# Designing a minibinder against TcmP

The target is the Three-Cys-motif partner protein TcmP from an Actinomycetota bacterium, or possibly one domain of it.

Target sequence: MLKSKLEKFNFKAYPKYERQTMIKHKVLSDYFDKWVKIIGKNHTLTCVDGFGGKGVYKDKNENIYFGSPILIAEILENNKHIIKKGAKLIIIEKEYENIENLKKVFIKNNLKINPIYLNKDFIS

Starting binder sequence: MKKVPVFSVDDGELVEVIKDGELFPYSIIKGDEAFFFYNKGNMSVEEILKRAPEISKEILKALS

All structures and binding effects described here are computed predictions, and none has been measured.

## The binder's helix and third strand

Step 1. The starting binder cannot be placed reliably on the target, so its helix residue A52 has no known partner. What does A52P do?

Prediction: Computed binding is essentially unchanged, and the placement stays uncertain. The starting sequence remains the working design.

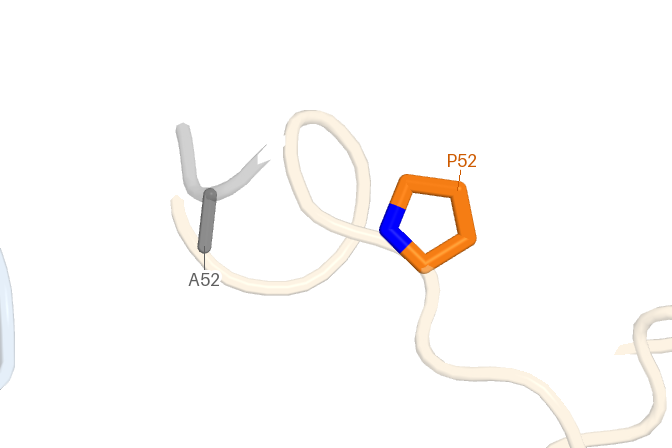
Binder replacement A52P, with the old binder laid onto the new pose and no target residue close enough to draw; close-ups show old side chains gray, new ones orange and target residues blue. Only one of the repeated predictions is pictured each time, with dashes for its possible hydrogen bonds; the description keeps to bonds found in a majority of the models.

Step 2. Binder P25, in the third strand, also has no defined contacts. How does P25F fare?

Prediction: It is predicted to stabilize the complex and enters the working design. A credible pose appears, with F25 against target helix residues V27, L28 and Y31. The ring suits this hydrophobic patch, and removing proline may also help the strand form.

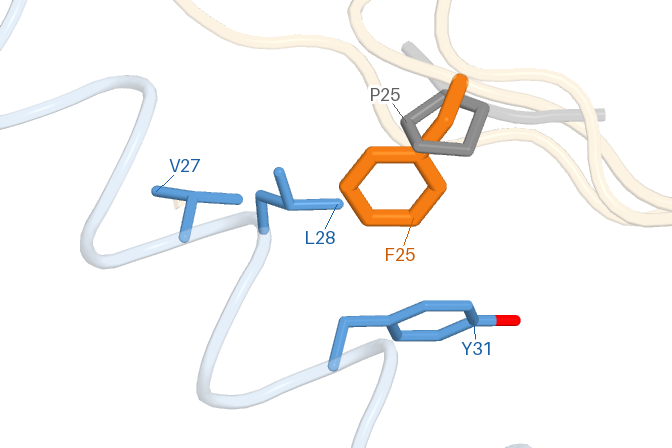
Binder replacement P25F with target V27, L28 and Y31.

Step 3. Binder F25 covers that patch, while helix residue R51 rests against target I123. What follows from F25A with R51K?

Prediction: Computed affinity holds about level, and neither is kept. A25 loses the patch, and K51 hydrogen-bonds to the backbone of target I123. Binder F24, E58 and L63 newly reach target L28, K120 and K88, respectively. These contacts may compensate, or step 2 may owe much to losing proline.

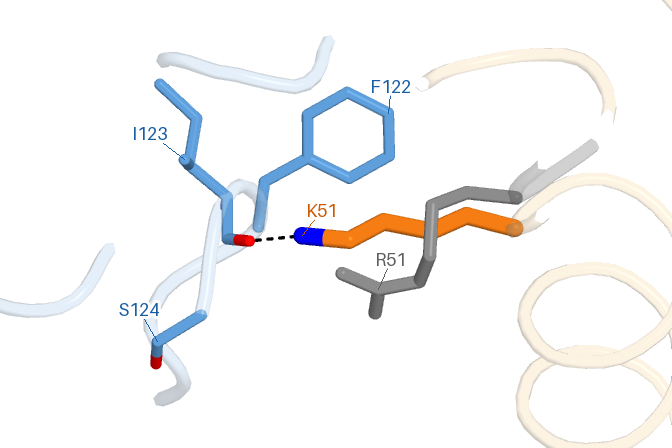
Binder replacement R51K with target F122, I123 and S124.

## The binder's fourth strand

Step 4. Binder A34 sits against target W35 and H43, and its backbone hydrogen-bonds to target T44 and T46. Binder E33 only grazes target H43 and T44. What happens with E33K and A34Y?

Prediction: The pair is computed to be strongly unfavorable and is dropped. No reliable pose remains. Tyrosine may be too large where the two chains pair their strands, though the charge reversal could also contribute.

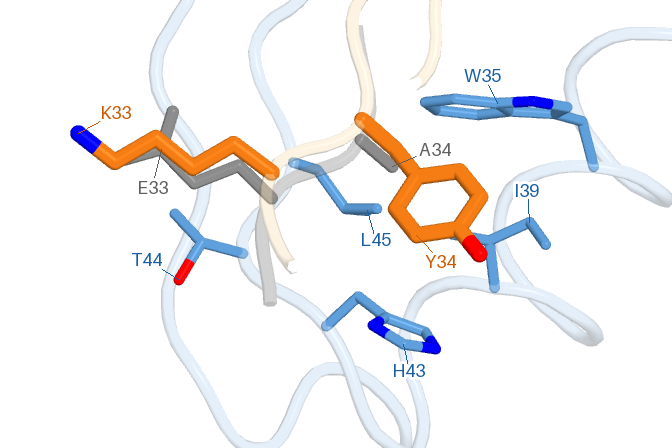
Binder replacements A34Y and E33K with target W35, I39, H43, T44 and L45.

Step 5. Binder K3, in a loop, brushes target Y31, and binder F35 lies against target T46. What do K3R and F35Y change?

Prediction: Predicted affinity hardly moves, so the working design stands. Both contacts persist, presumably because the positive charge and the aromatic ring are preserved.

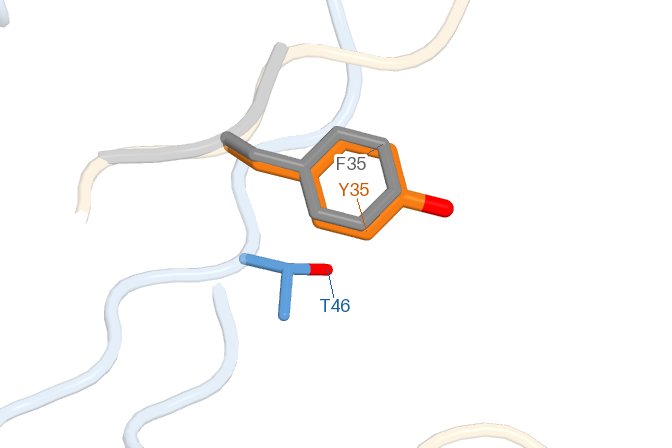
Binder replacement F35Y with target T46.

Step 6. Binder A34 adjoins target W35 and H43, and binder N39 lightly contacts target F51. How do A34N and N39D fare?

Prediction: They come out far behind in the prediction and are discarded. The binder again has no dependable placement. Asparagine is larger and more polar than alanine and may disrupt the close strand pairing, but the new charge at 39 cannot be excluded as a cause.

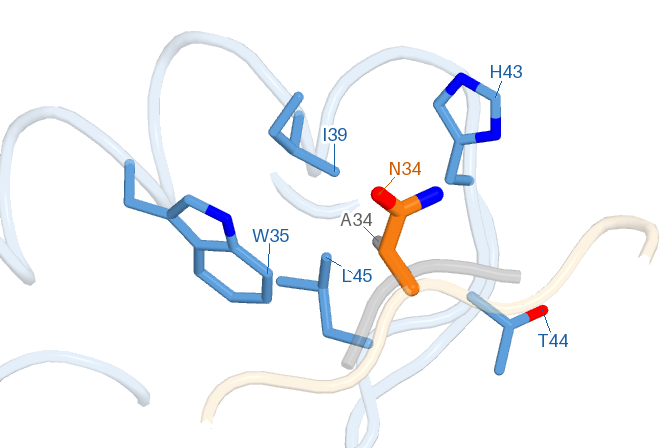
Binder replacement A34N with target W35, I39, H43, T44 and L45.

Step 7. Binder F36 nestles among target L28, Y31, F32, W35 and C47, with backbone hydrogen bonds to target T46 and V48. Binder F25 covers target V27, L28 and Y31. What is the effect of F25A with F36L?

Prediction: Predicted affinity is lower, the pose becomes uncertain, and neither is kept. Because F25A was tolerated in step 3, suspicion falls on leucine, which may underfill this aromatic pocket. Losing both neighboring rings at once could also be responsible.

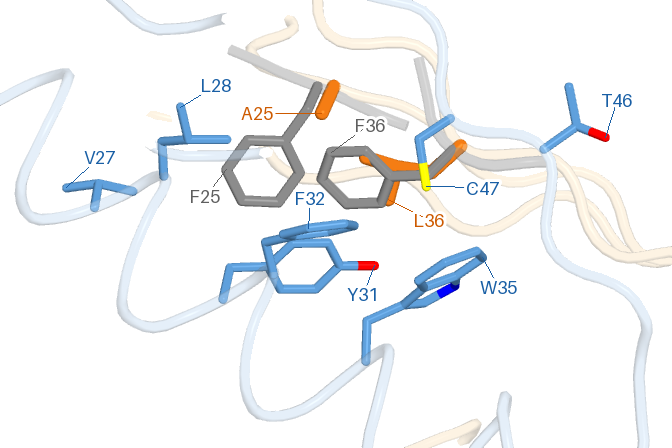
Binder replacements F36L and F25A with target V27, L28, Y31, F32, W35, T46 and C47.

## The binder's helix, loops and position 24

Step 8. Binder K3 skims target Y31, and binder R51 leans on target I123. What comes of K3R with R51A?

Prediction: The pair is computed to be roughly neutral and is set aside. R3 keeps the faint contact, while A51 has no lasting partner. The arginine at 51 apparently contributes little.

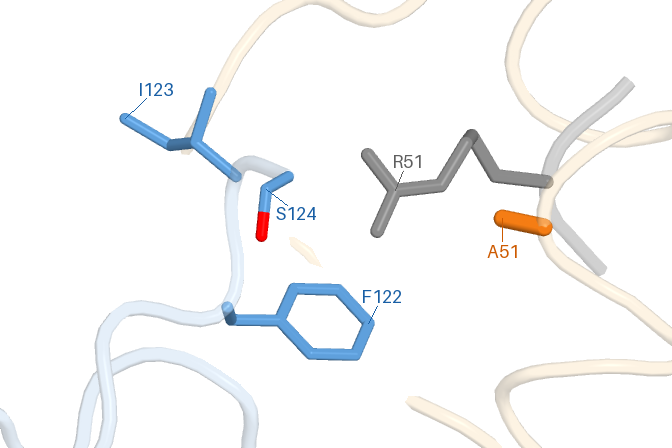
Binder replacement R51A with target F122, I123 and S124.

Step 9. Binder F24, in the third strand, touches target K24, and binder L63, near the helix's end, touches target I90. What do F24W and L63A do?

Prediction: They finish about even in the prediction and are not adopted. W24 adds target V27, A63 only grazes target I90 and I116, and binder M1 leaves target V27. Gains and losses may cancel, or all may be minor.

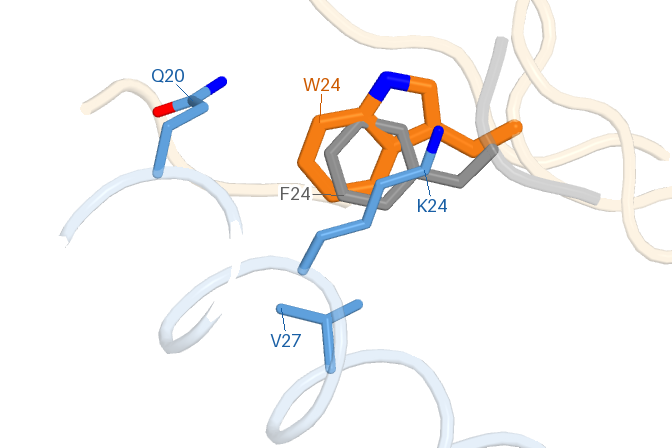
Binder replacement F24W with target Q20, K24 and V27.

Step 10. Binder loop residue D32 makes a backbone hydrogen bond with target T44. How does D32E compare?

Prediction: Modelled stability is about the same, and D32 stays. The backbone bond survives, as expected for an interaction that does not use the side chain. The hydrogen bond from binder S27 to target W35 disappears without evident cost.

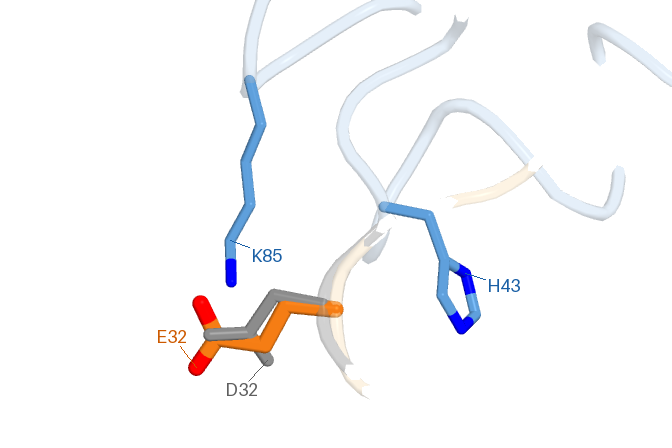
Binder replacement D32E with target H43 and K85.

Step 11. Binder K3 has only its glancing contact with target Y31. What does K3Q do?

Prediction: It makes no clear difference to predicted affinity and is not kept. Q3 has no persistent target contact, suggesting that neither the contact nor the positive charge matters much.

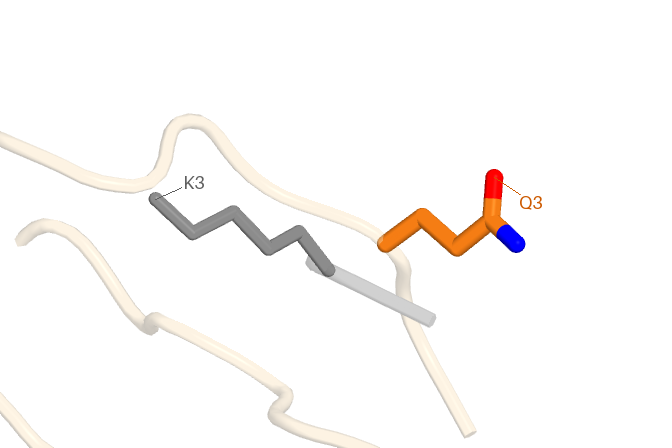
Binder replacement K3Q, with the old binder laid onto the new pose and no target residue close enough to draw.

## Around target V27 and Y31

Step 12. Binder D20, in the second strand, has no regular partner, and binder K3 brushes target Y31. What happens with K3E and D20L?

Prediction: Together they are computed to be favorable, and both join the working design. E3 makes no lasting contact, while L20 settles against target V27 and Y31. Binder I18 also reaches target Y31, and binder F37 reaches target F122. Binder Y38 gains a hydrogen bond to target D49 but loses backbone bonds to target V48 and G50, and binder M1 leaves target V27. Leucine covering the hydrophobic patch is the likelier cause, though neither replacement is tested alone.

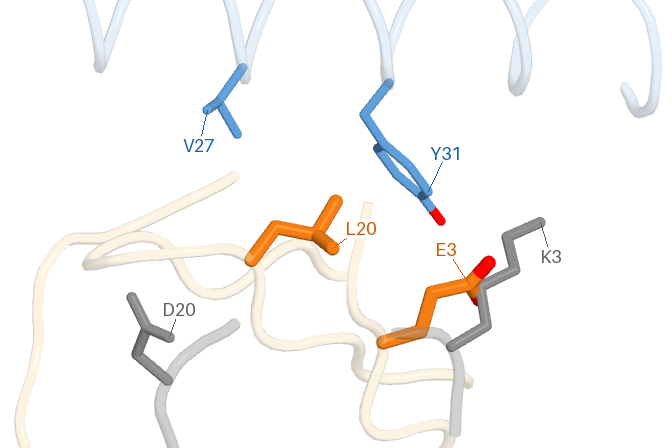
Binder replacements D20L and K3E with target V27 and Y31, the old binder laid onto the new pose.

Step 13. Binder F25 contacts target V27, L28 and Y31, while binder S27 touches and hydrogen-bonds to target W35. How do F25M and S27A fare?

Prediction: Computed binding stays much as it was, and the working design is unchanged. M25 retains only target L28, and A27 touches target W35 without the hydrogen bond. Binder E16 takes over from binder L20 at target Y31, adding a hydrogen bond. The interface seems able to rearrange, so neither the ring nor the hydroxyl looks essential.

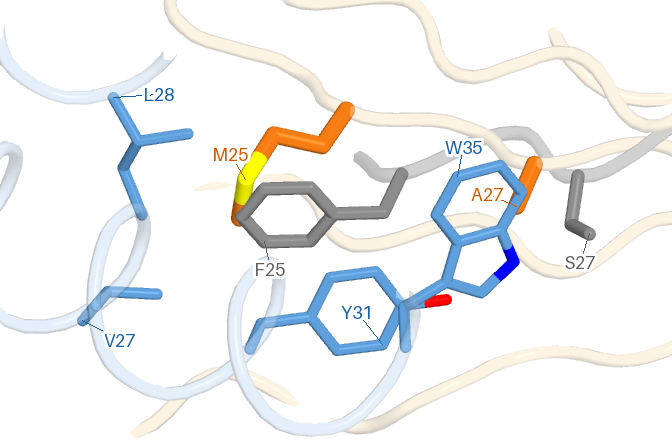
Binder replacements F25M and S27A with target V27, L28, Y31 and W35.

## Around target F122, I123 and W35

Step 14. Binder helix residue E58 lies against target I123. What does E58M do?

Prediction: It is computed to be about neutral and is left out. M58 contacts target F122 instead, apparently exchanging one contact for another of similar value.

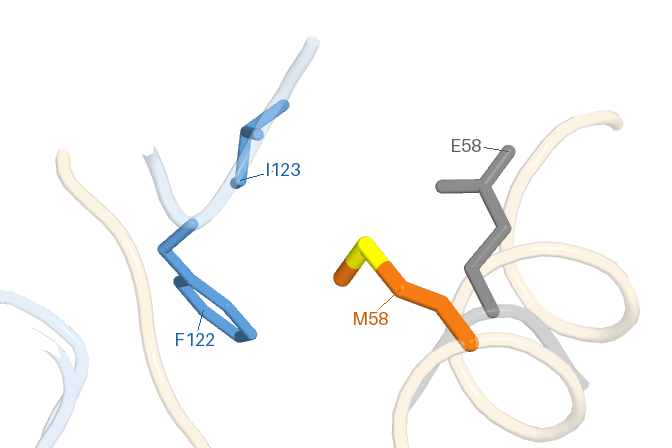
Binder replacement E58M with target F122 and I123.

Step 15. Binder A34 still sits against target W35 and H43, and binder R51 now just reaches target S124. What follows from A34L with R51K?

Prediction: The pair is predicted to destabilize the complex greatly and is rejected. L34 keeps the backbone bonds and contacts target W35, I39 and L45, while K51 still grazes target S124. Among other shifts, the binder loses contacts from its L20 to target Y31 and its I29 to target H43, plus the hydrogen bond from its S27 to target W35. Position 51 has tolerated change before, so leucine's bulk probably displaces its neighbors, even though it is hydrophobic.

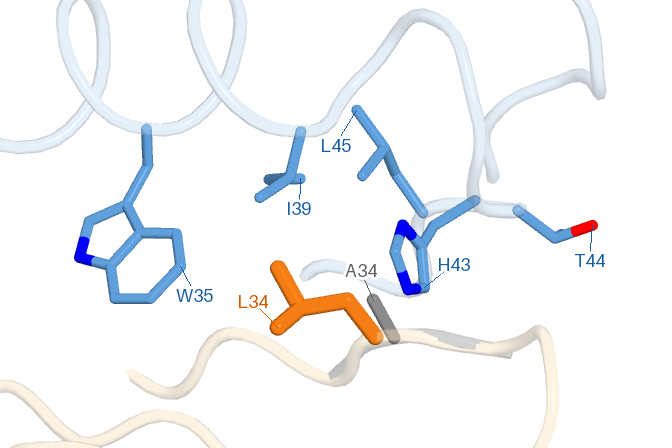
Binder replacement A34L with target W35, I39, H43, T44 and L45.

Step 16. Binder L23 touches target K24, and binder A34 lies in the strand pairing with target T44 and T46. What do L23M and A34D do?

Prediction: Predicted affinity is far lower, no trustworthy pose remains, and both are discarded. Aspartate would put a charge in a tight, partly hydrophobic space. Position 34 is never changed alone, but all four larger residues accompany a large predicted loss, which points to size as the shared problem.

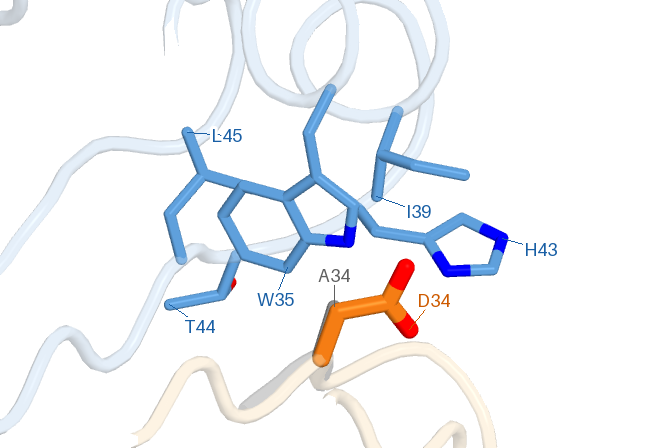
Binder replacement A34D with target W35, I39, H43, T44 and L45.

Step 17. Binder S27 touches and hydrogen-bonds to target W35, and binder helix residue I59 grazes target V48. What is the effect of S27T with I59V?

Prediction: They come out far ahead in the prediction, and both are kept. T27 preserves both interactions with target W35, while V59 lies against target F122 and I123. Binder E16 and E33 gain hydrogen bonds to target Y31 and T46, respectively, and binder F36 regains target C47. Threonine favors strand structure, and the smaller valine may let the helix seat differently, but their contributions cannot be separated.

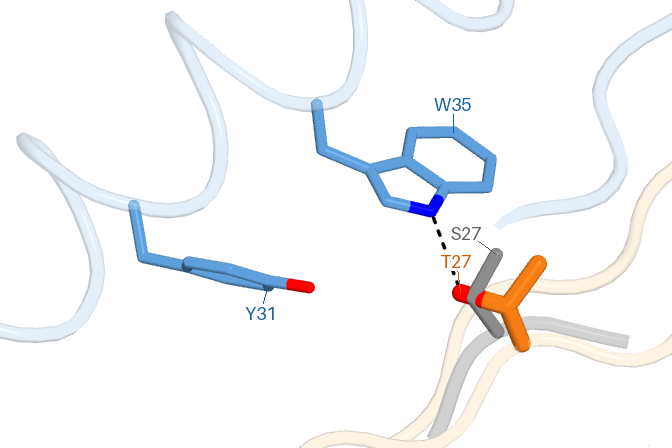
Binder replacement S27T with target Y31 and W35.

## What this target wants

The best design carries K3E, D20L, P25F, S27T and I59V. It has a confidently modelled interface and far higher predicted affinity than the start.

Final binder sequence: MKEVPVFSVDDGELVEVIKLGELFFYTIIKGDEAFFFYNKGNMSVEEILKRAPEISKEVLKALS

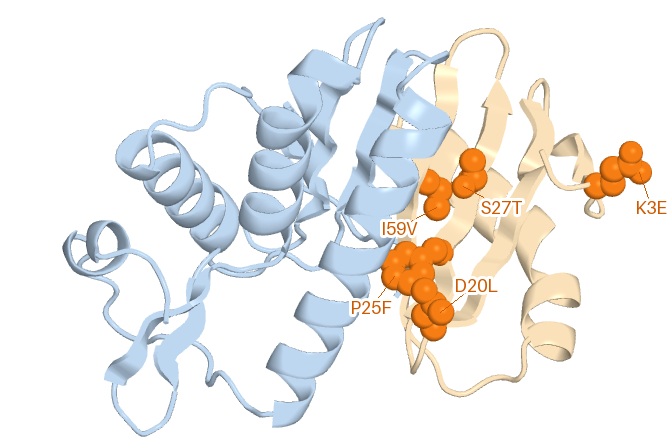
The whole final complex, with the target pale blue, the binder pale orange and side chains that differ from the start as orange spheres.

The predictions favor a binder strand that pairs with the target's strand at T44 and T46. Along it, they favor alanine at binder 34, beside target W35 and H43, and phenylalanine at binder 36, in the pocket of target L28, Y31, F32, W35 and C47. Binder Y38 extends this surface, touching target L28 and F51 and hydrogen-bonding to target D49 and S68, although no step varies it.

Over target V27, L28 and Y31, the predictions favor hydrophobic cover from binder L20 and F25, with some latitude at 25. They also favor the pairing of threonine at binder 27, against target W35, with valine at binder 59, against target F122 and I123. Binder positions 3, 24, 32, 35, 51, 58 and 63 tolerate the replacements tried.

The predictions argue against proline at binder 25, against shrinking the rings at 25 and 36 together, and most consistently against a side chain larger than alanine at 34, whether aromatic, aliphatic, polar or charged.